Mutational analysis of an antibody Fv against an MJ0042 family finger-like domain

A methionine on one strand of the target, close in sequence to a loop bearing threonine, histidine and cysteine, is the most distinctive residue of the site examined here. The target is an MJ0042 family finger-like domain-containing protein from Nitrobacteraceae, and the binder is an antibody Fv. All structures and outcomes below are computed predictions, and none is a laboratory measurement.

Target sequence: MTDRIKIICSHCRKSFSERAQRMKPGYQTQCTHCMRLITFDSSSEDPNIRRPLRDARDIRFKAEEALVLARMAAQAPKRDPVF

Starting design: VH: QVQLVQSGAEVKKPGASVKVSCKASGYTFTDYMIHWVRQAPGQGLEWMGYIYPEDGYTKYAQNFQDRVTMTRDTSISTAYMELSRLRSDDTAVYYCARMAKLEGVFTGLDYWGQGTTVTVSS VL: DIVMSQSPSSLSASVGDRVTITCKSSQSLLNTYNGKNLLAWYQQKPGKSPKLLIYWADKLESGVPDRFSGSGSGTDFTLTISSLQPEDFATYYCQQTFNTVTFGQGTKLEIK

Predicted structure:
């Protein structure tokens, strides 16, 4: 059970992780290994883009459902933007 | 409080090697690249390369590729830069610095070590 | 292989002056998806380590006075100090993080 998705850089083929909450269509991150920009374009045919986008969307959807239920009963949770 | 503390000054002869250490504290060492940058007297900043401490991946600037080795020991949160076959024009201050990332995108070198003076003289 | 060129190489100014320093890159540093330019500015005082001032061309690093500002896009960037203070006399460097790292050659700002 993780809020992180493994990203494989298609430039250098090394992997790193990113929070599923950040991984929305159009999101960009720089590879921690080669420093090249990776753009999560939803129209990409690269499986190293498509699979993590899909997996992150599923994780975010489940987290949004839990947040909505919690707000109906209590206060909104704090966003955590740092590792 | 993020801190990078480097080893002390070195005096070397031409042809020797030098190994500079950079001990990190106040953050998760394996999460951030460590870059090495040197500065010869009266000159600008010269990028030498980086290491990603989690897996030890390195990338070196072309003009250092055959003489530099960057390593780390994650058990003591320490990065190392070794420069071999020293020449007098390698006399410089050598810095380590952490590369910051915000929302997946690099921002810059947000914390720097204090610098290590390496003097190469005959 | 992104080349960074700064101008001027040196500059004399008085306390209270408005100062501008320019930086040009050989390639665009603009990410067209998020509008961020991957350019940073650093201040270095004699005998001291460089200090990050500005990231993404126009974002002020925490703890940096608001008289510092950055602007520009693509290949042309400017660092501005709106009212020079005695502690601002230093050397300033731009740096790209779009593809590895390249520093500009520096701009030395001296007291007149």
């Amino acid at each position: 059970m993780t809020d992180r998705i493994k990203i494989i850089c298609s430039h250098c083929r090394k992997s790193f992780s990113e929070r599923a909450q950040r991984m929305k269509p159009g999101y960009q991150t720089q590879c921690t290994h080669c420093m090249r920009l990776i753009t999560f374009d939803s129209s990409s045919e690269d499986p190293n883009i498509r699979r993590p986008l899909r997996d992150a969307r599923d994780i975010r959807f489940k987290a949004e459902e839990a947040l909505v239920l919690a707000r109906m009963a209590a206060q909104a949770p704090k966003r955590d933007p740092v590792f | 409080q993020v801190q990078l503390v480097q080893s002390g000054a070195e005096v070397k002869k031409p042809g020797a090697s030098v190994k500079v250490s950079c001990k990190a504290s106040g953050y998760t060492f394996t999460d951030y690249m460590i870059h090495w940058v040197r500065q010869a007297p009266g000159q600008g900043l010269e990028w030498m390369g980086y290491i990603y401490p989690e897996d030890g991946y390195t990338k070196y600037a072309q003009n250092f590729q055959d003489r530099v080795t960057m390593t780390r020991d994650t058990s003591i949160s320490t990065a190392y830069m070794e420069l071999s076959r020293l020449r007098s024009d390698d006399t410089a201050v050598y810095y380590c610095a952490r590369m910051a990332k915000l929302e997946g995108v690099f921002t810059g070198l947000d914390y720097w070590g204090q610098g290590t003076t390496v003097t190469v003289s005959s | 292989d992104i080349v960074m060129s700064q101008s001027p190489s040196s500059l004399s100014a008085s306390v209270g002056d408005r100062v501008t320093i320019t930086c040009k890159s050989s390639q665009s540093l603009l990410n067209t998806y998020n509008g961020k330019n991957l350019l940073a500015w650093y201040q270095q005082k004699p005998g001291k380590s460089p200090k990050l001032l500005i990231y993404w061309a126009d974002k002020l690093e925490s703890g940096v006075p608001d008289r510092f500002s950055g602007s520009g896009s693509g290949t042309d960037f400017t660092l501005t100090i709106s009212s020079l203070q005695p502690e601002d006399f230093a050397t300033y460097y731009c740096q790209q993080t779009f593809n590895t790292v390249t520093f500009g050659q520096g701009t030395k700002l001296e007291i007149k």

Binder residues carry the prefix H: for the heavy chain or L: for the light chain, and unprefixed residues belong to the target. Numbering runs sequentially along each chain. Initially, the heavy chain covers the methionine, Met35, along with Thr29, Gln30, Thr32 and His33, while the light chain reaches Gln28, Gln30 and Leu37. Each round mutates the current lead, which at first is the starting design.

1. H:Met33Gln replaces a CDR-H1 methionine that rests against Thr32 and Met35. For this variant, the predicted strength of binding grows greatly, and it becomes the current lead. The glutamine keeps the Met35 contact and hydrogen-bonds to the Thr32 backbone, suggesting that a polar tip suits the edge of this loop. Elsewhere, H:Tyr57 reaches Cys34 and the L:Phe98 backbone bonds to Gln30, while H:Lys101 loses its bond to Thr29.

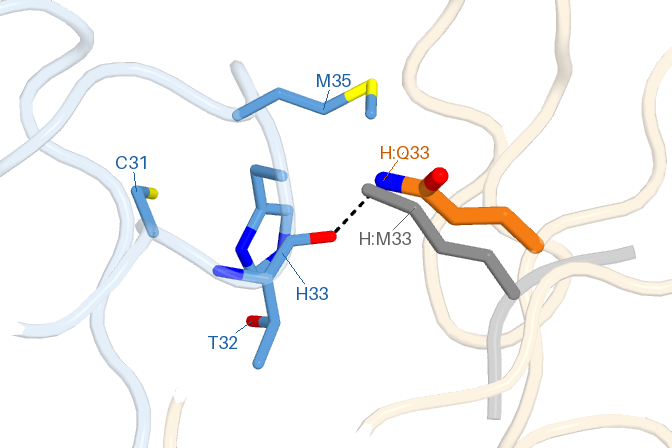
H:Met33Gln is shown with the old side chain in gray, the new one in orange, and target residues Cys31, Thr32, His33 and Met35 in blue. The close-ups each come from a single predicted structure, whose polar contacts are dashed; the description keeps to bonds found in a majority of the models.

2. H:Gly104Thr adds a side chain to a CDR-H3 residue whose backbone hydrogen-bonds to Thr29 and to the Gln30 backbone. The prediction points to a large loss in affinity. No reliable bound arrangement emerges, possibly because a branched residue is hard to accommodate where the two backbones approach so closely.

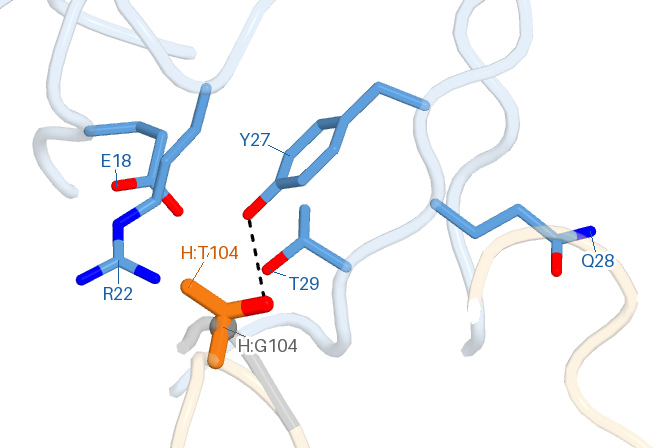
H:Gly104Thr is shown with target residues Arg22, Tyr27, Gln28 and Thr29.

3. H:Tyr52Val, at a CDR-H2 residue touching His33, is combined with H:Gly104Thr, at the glycine bonded to Thr29 and Gln30. The pair is predicted to underperform the current lead. The valine still touches His33, and the threonine keeps the backbone bonds, meets Arg22 and adds bonds to Tyr27 and Thr29. However, H:Tyr57 leaves Cys34 and L:Phe98 loses its Gln30 bond, so local gains may come at the expense of the wider fit.

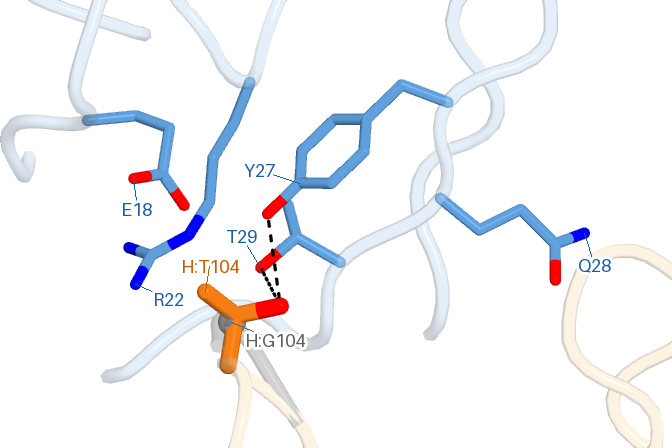
H:Gly104Thr appears beside Glu18, Arg22, Tyr27, Gln28 and Thr29 of the target.

4. H:Tyr52Asp changes the same neighbour of His33, and L:Thr100Ser trims a CDR-L3 residue that only grazes Met35. If the binder takes on both, its engagement with the target is expected to be severely impaired. The complex cannot be modelled with confidence. Placing a charge at a packing position is a plausible cause, although this round does not separate the mutations.

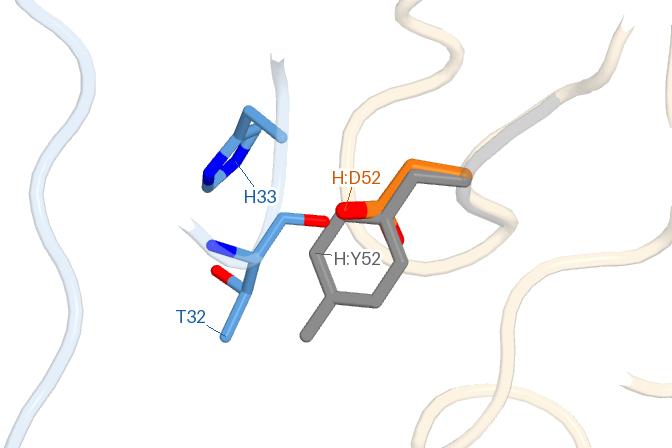
H:Tyr52Asp is shown near target Thr32 and His33, with the variant laid onto the earlier design's pose.

5. H:Tyr50Val removes a ring that lies against His33 and Met35 and bonds to the His33 backbone. It comes with L:Phe98Pro, at a residue that touches Leu37 and bonds to Gln30 through its backbone. Predicted affinity stands far below that of the current lead, and the binding geometry is uncertain. Valine lacks tyrosine's reach and hydroxyl, while proline constrains the backbone, so either could be responsible.

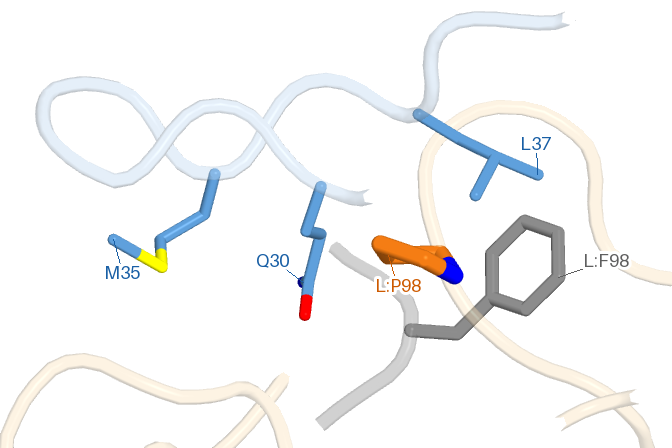
L:Phe98Pro is shown with target residues Gln30, Met35 and Leu37.

6. H:Gln33Leu alters the glutamine that engages Thr32 and Met35, and L:Phe98Leu alters the partner of Gln30 and Leu37. For this variant, the computed strength of binding shrinks sharply. No dependable structure results, but a leucine side chain cannot reproduce the glutamine's hydrogen bond to the Thr32 backbone, which may contribute to the loss.

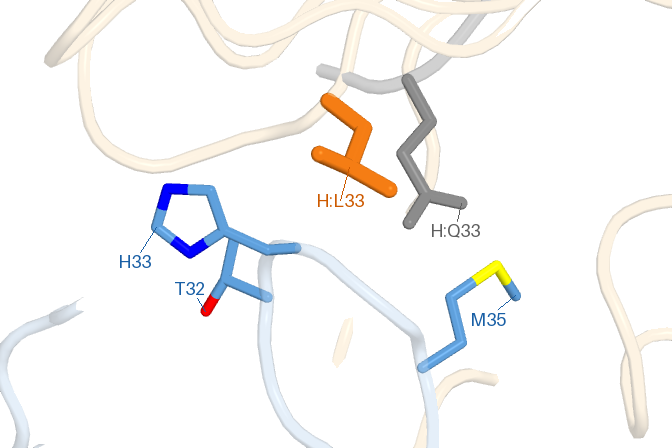
H:Gln33Leu appears with target residues Thr32, His33 and Met35.

7. L:Lys59Thr, at a CDR-L2 position with no persistent target contact, accompanies L:Phe98Leu, beside Gln30 and Leu37. The prediction points to a gain in affinity, and both mutations pass into the current lead. L:Thr59 makes no lasting contact either, and L:Leu98 keeps the backbone bond to Gln30 while giving up Leu37. These contacts do not explain the gain, and neither mutation can be credited alone.

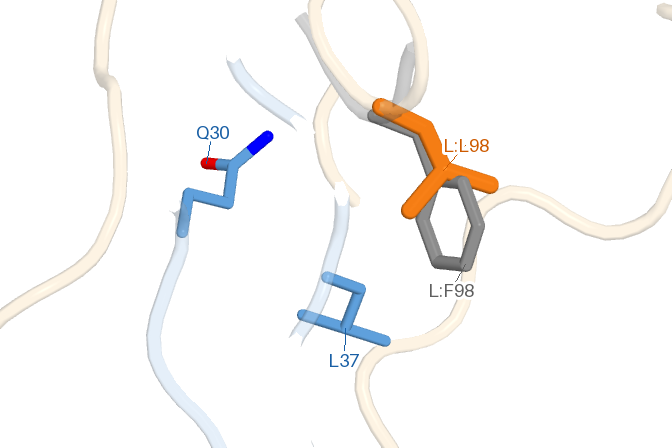
L:Phe98Leu is shown beside target Gln30 and Leu37.

8. L:Tyr33His exchanges a CDR-L1 ring that lies along Gly26, Tyr27 and Gln28, at a position whose backbone bonds to Gln28. The variant is predicted to roughly match the current lead and is not carried forward. Histidine retains the Tyr27 and Gln28 interactions and hydrogen-bonds to the Gly26 backbone, which may offset the packing lost there.

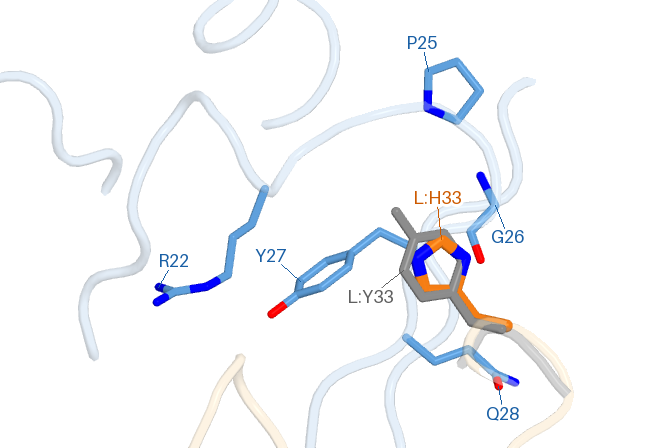
L:Tyr33His is shown with target residues Pro25, Gly26, Tyr27 and Gln28.

9. H:Tyr50His changes the ring contacting His33 and Met35, while L:Leu38Val shortens a residue in marginal contact with Gln30. With both in place, engagement is expected to be largely preserved, and the current lead stays unchanged. H:His50 keeps the His33 backbone bond and Met35 packing but no longer leans on His33, and L:Val38 remains peripheral. A new bond from H:Gln33 to the His33 backbone may compensate.

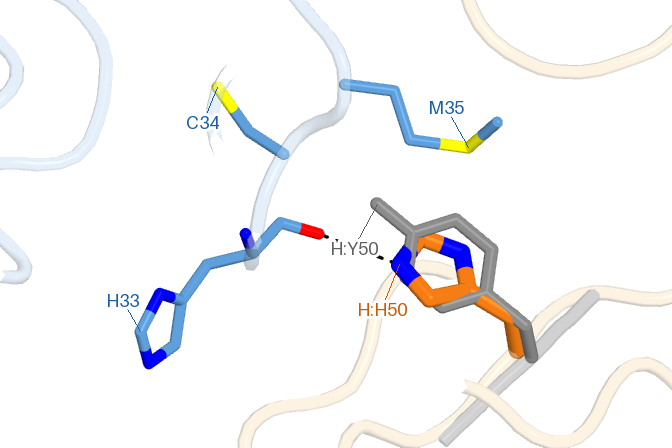
H:Tyr50His appears beside target His33, Cys34 and Met35.

10. H:Gly104Thr is now applied to the lead from round 7, whose glycine still bonds to Thr29 and Gln30. Modelled affinity stands far below that of the current lead. The threonine preserves those bonds, adds one to the Gln28 backbone and contacts Arg22, Tyr27 and Thr29. The contacts therefore do not account for the loss, which may instead reflect strain in a loop shape better suited to glycine.

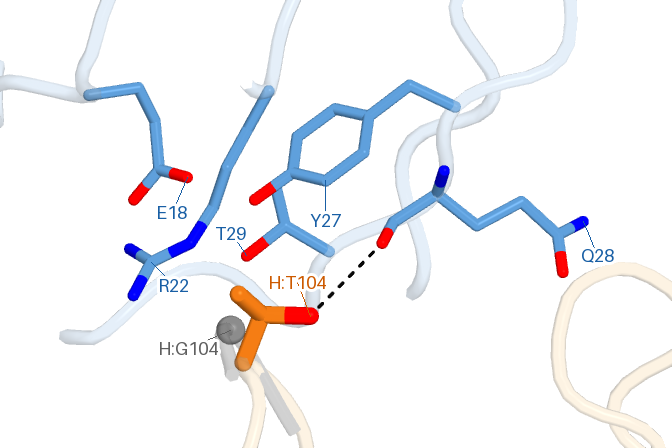
H:Gly104Thr is drawn among target residues Arg22, Tyr27, Gln28 and Thr29.

11. H:Phe106Leu replaces a CDR-H3 residue whose ring sits against Gln30 and Met35 and whose backbone bonds to Gln30. The predicted strength of binding falls steeply. The variant cannot be placed reliably on the target, perhaps because leucine lacks the broad, flat surface needed to span both residues.

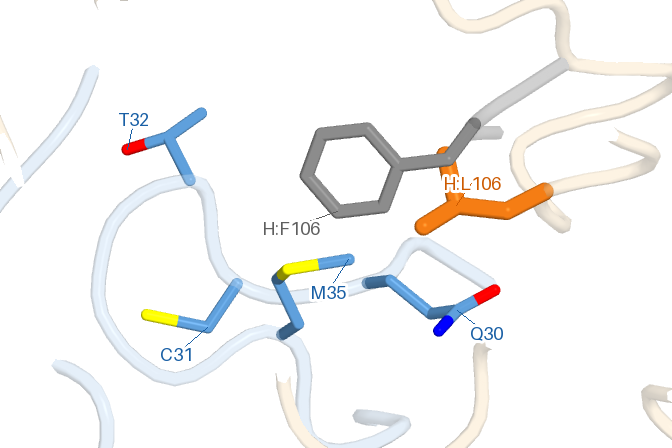
H:Phe106Leu is shown with target Gln30, Cys31, Thr32 and Met35.

12. H:Tyr52Ser removes a ring that, in the current lead, touches both Thr32 and His33. The expected result is a large loss in affinity. The new contacts are uncertain, but serine is probably too small and polar to supply the packing that tyrosine, and valine in round 3, offer to His33.

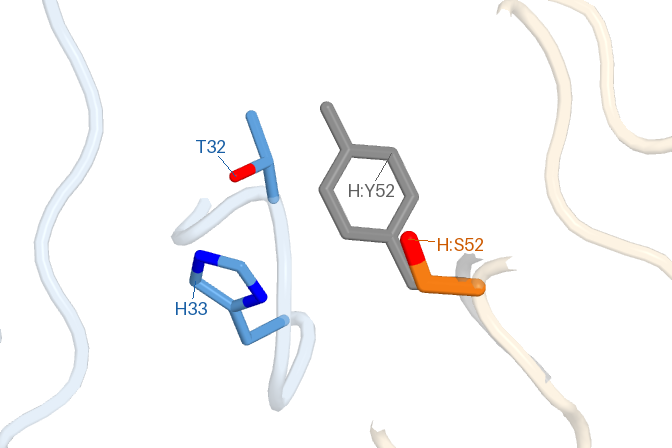
H:Tyr52Ser appears next to target Thr32 and His33.

13. H:Tyr57Ile alters a CDR-H2 ring that spreads across Lys14, His33 and Cys34. The variant is predicted to underperform the current lead by a wide margin. Isoleucine reaches only His33. Although H:Lys101 regains its Thr29 bond, H:Gln33 and H:His35 part from Met35 and L:Asn31 parts from Gln28, suggesting that the tyrosine helps seat the whole Fv.

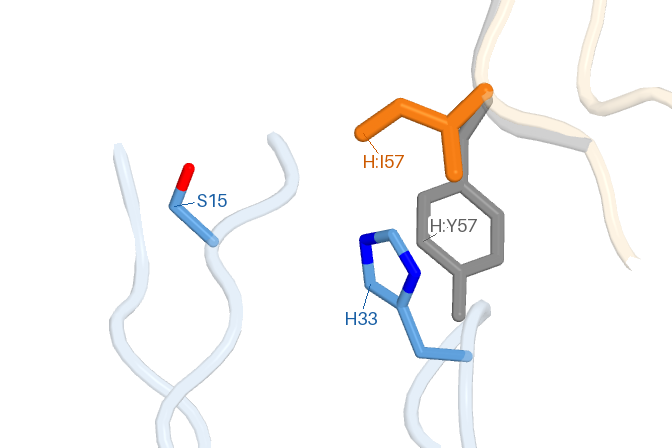
H:Tyr57Ile is shown near target Ser15 and His33, with the old binder laid onto the new pose.

14. H:His35Phe enlarges a CDR-H1 residue that abuts the target's Met35. If the binder takes on this mutation, its engagement is predicted to be greatly impaired. The phenylalanine finds no stable target contact, and packing is lost between H:Gln33 and Met35, H:Tyr50 and His33, and L:Asn31 and Gln28. The larger, nonpolar ring may displace its neighbours around the methionine.

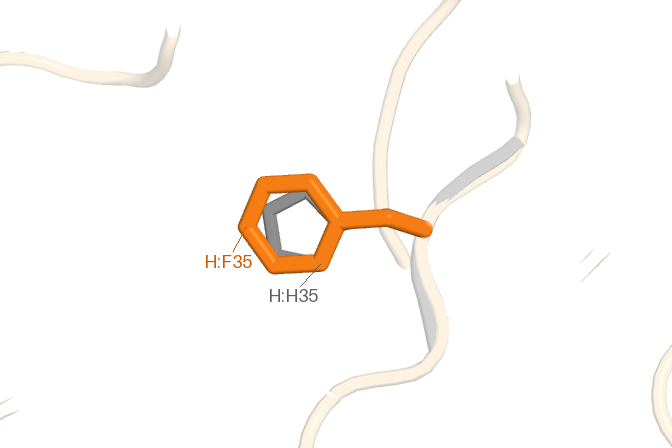
H:His35Phe is shown with the old binder laid onto the new pose and no target residue near enough to draw.

15. H:Tyr50Gln puts a flexible amide in place of the ring that engages His33 and Met35. Computed affinity lies far below that of the current lead. The local contacts resemble those of histidine in round 9, including the added H:Gln33 bond, but L:Asn31 loses its packing with Gln28 and L:Tyr33 with Gly26. A rigid ring here may help orient the binder in a way that the hydrogen bond alone cannot.

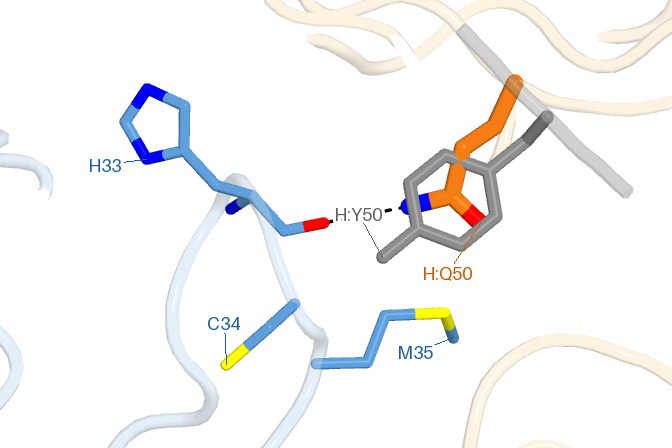
H:Tyr50Gln is shown beside target His33, Cys34 and Met35.

16. H:Tyr52Asp, this time alone, replaces the ring against Thr32 and His33. The modelled strength of binding shrinks drastically, and no trustworthy complex is obtained. Together with the serine variant, this suggests that a short polar side chain is a poor substitute for nonpolar surface at this position.

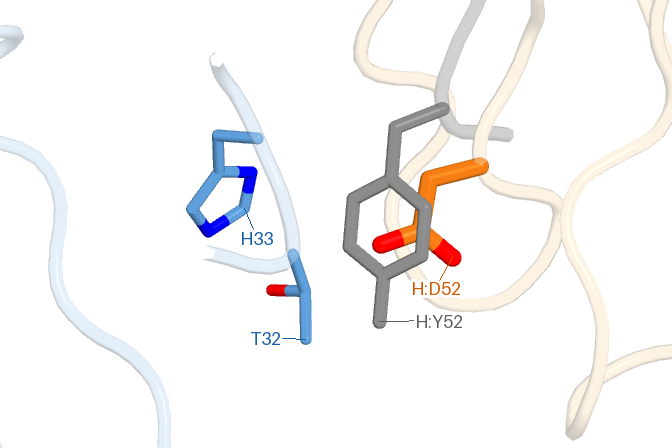
H:Tyr52Asp is drawn with target Thr32 and His33.

17. H:Val105Leu lengthens a CDR-H3 residue that only brushes Gln28 and Gln30. The prediction points to a gain in affinity, and the variant becomes the current lead. Leucine additionally reaches Thr29 and Leu37, although all its contacts remain light. It may fill the space along this strand more completely, but such faint contacts offer only a partial explanation.

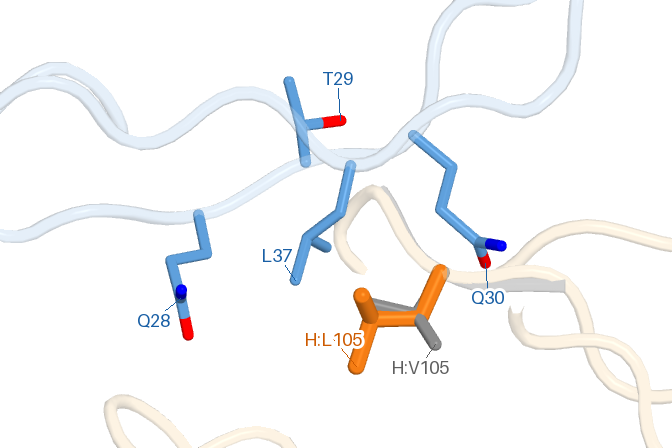
H:Val105Leu appears with target Gln28, Thr29, Gln30 and Leu37.

18. H:Lys101Leu removes a CDR-H3 amine that hydrogen-bonds to the Gln30 backbone. The variant is predicted to be about level with the current lead, which is retained. Leucine loses the bond and merely skims Thr32. The lysine's bond may yield little net benefit, since forming it requires ordering a flexible side chain and shedding water.

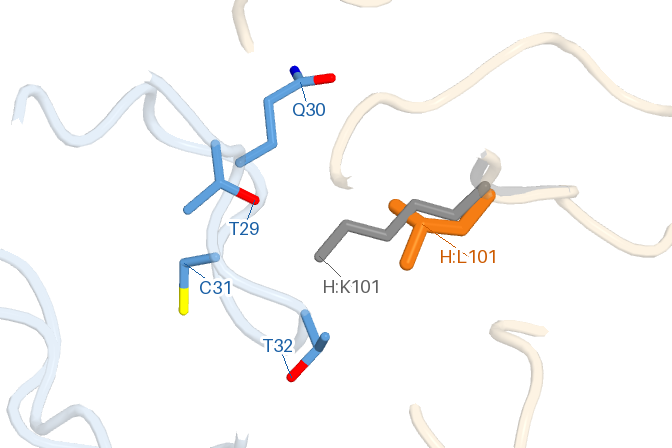
H:Lys101Leu is shown with target Thr29, Gln30, Cys31 and Thr32.

The best design overall is that of round 17, which carries H:Met33Gln, H:Val105Leu, L:Lys59Thr and L:Phe98Leu. Its interface is modelled with confidence, and it is predicted to bind far better than the starting design.

Final design: VH: QVQLVQSGAEVKKPGASVKVSCKASGYTFTDYQIHWVRQAPGQGLEWMGYIYPEDGYTKYAQNFQDRVTMTRDTSISTAYMELSRLRSDDTAVYYCARMAKLEGLFTGLDYWGQGTTVTVSS VL: DIVMSQSPSSLSASVGDRVTITCKSSQSLLNTYNGKNLLAWYQQKPGKSPKLLIYWADTLESGVPDRFSGSGSGTDFTLTISSLQPEDFATYYCQQTLNTVTFGQGTKLEIK

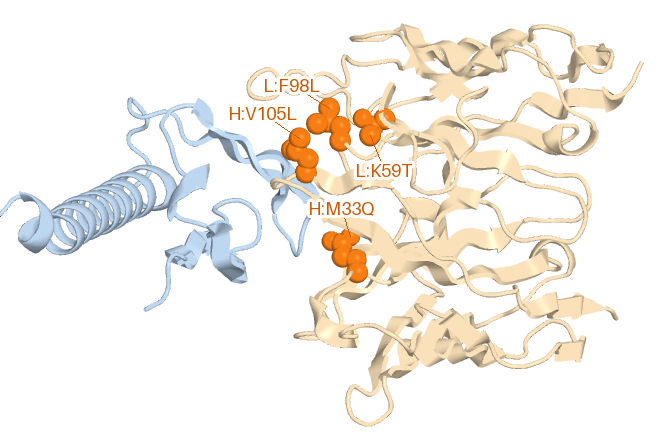
The final complex is shown with the target in pale blue, the binder in pale orange, and side chains that differ from the start as orange spheres.

Around Thr32, His33 and Met35, the predictions favor close packing combined with hydrogen bonds to the target backbone. The preferred residues are the polar H:Gln33, the compact H:His35, the broad rings of H:Tyr57 and H:Phe106, and a ring at H:Tyr50, where histidine appears tolerable. H:Tyr52 supplies nonpolar surface to His33, while H:Asp55, never varied, bonds to His33 and forms a salt bridge with Lys14.

Along Gln28 to Gln30, the modelled interface relies mainly on the binder's backbone, through H:Gly104, H:Phe106, L:Thr32, L:Tyr33, L:Thr97 and L:Leu98. The predictions favor keeping H:Gly104 with H:Leu105 beside it, and allow some latitude at H:Lys101 and L:Tyr33. They disfavor threonine in place of that glycine, phenylalanine in place of H:His35, small polar replacements for H:Tyr52, and loss of the rings at H:Tyr50, H:Tyr57 and H:Phe106.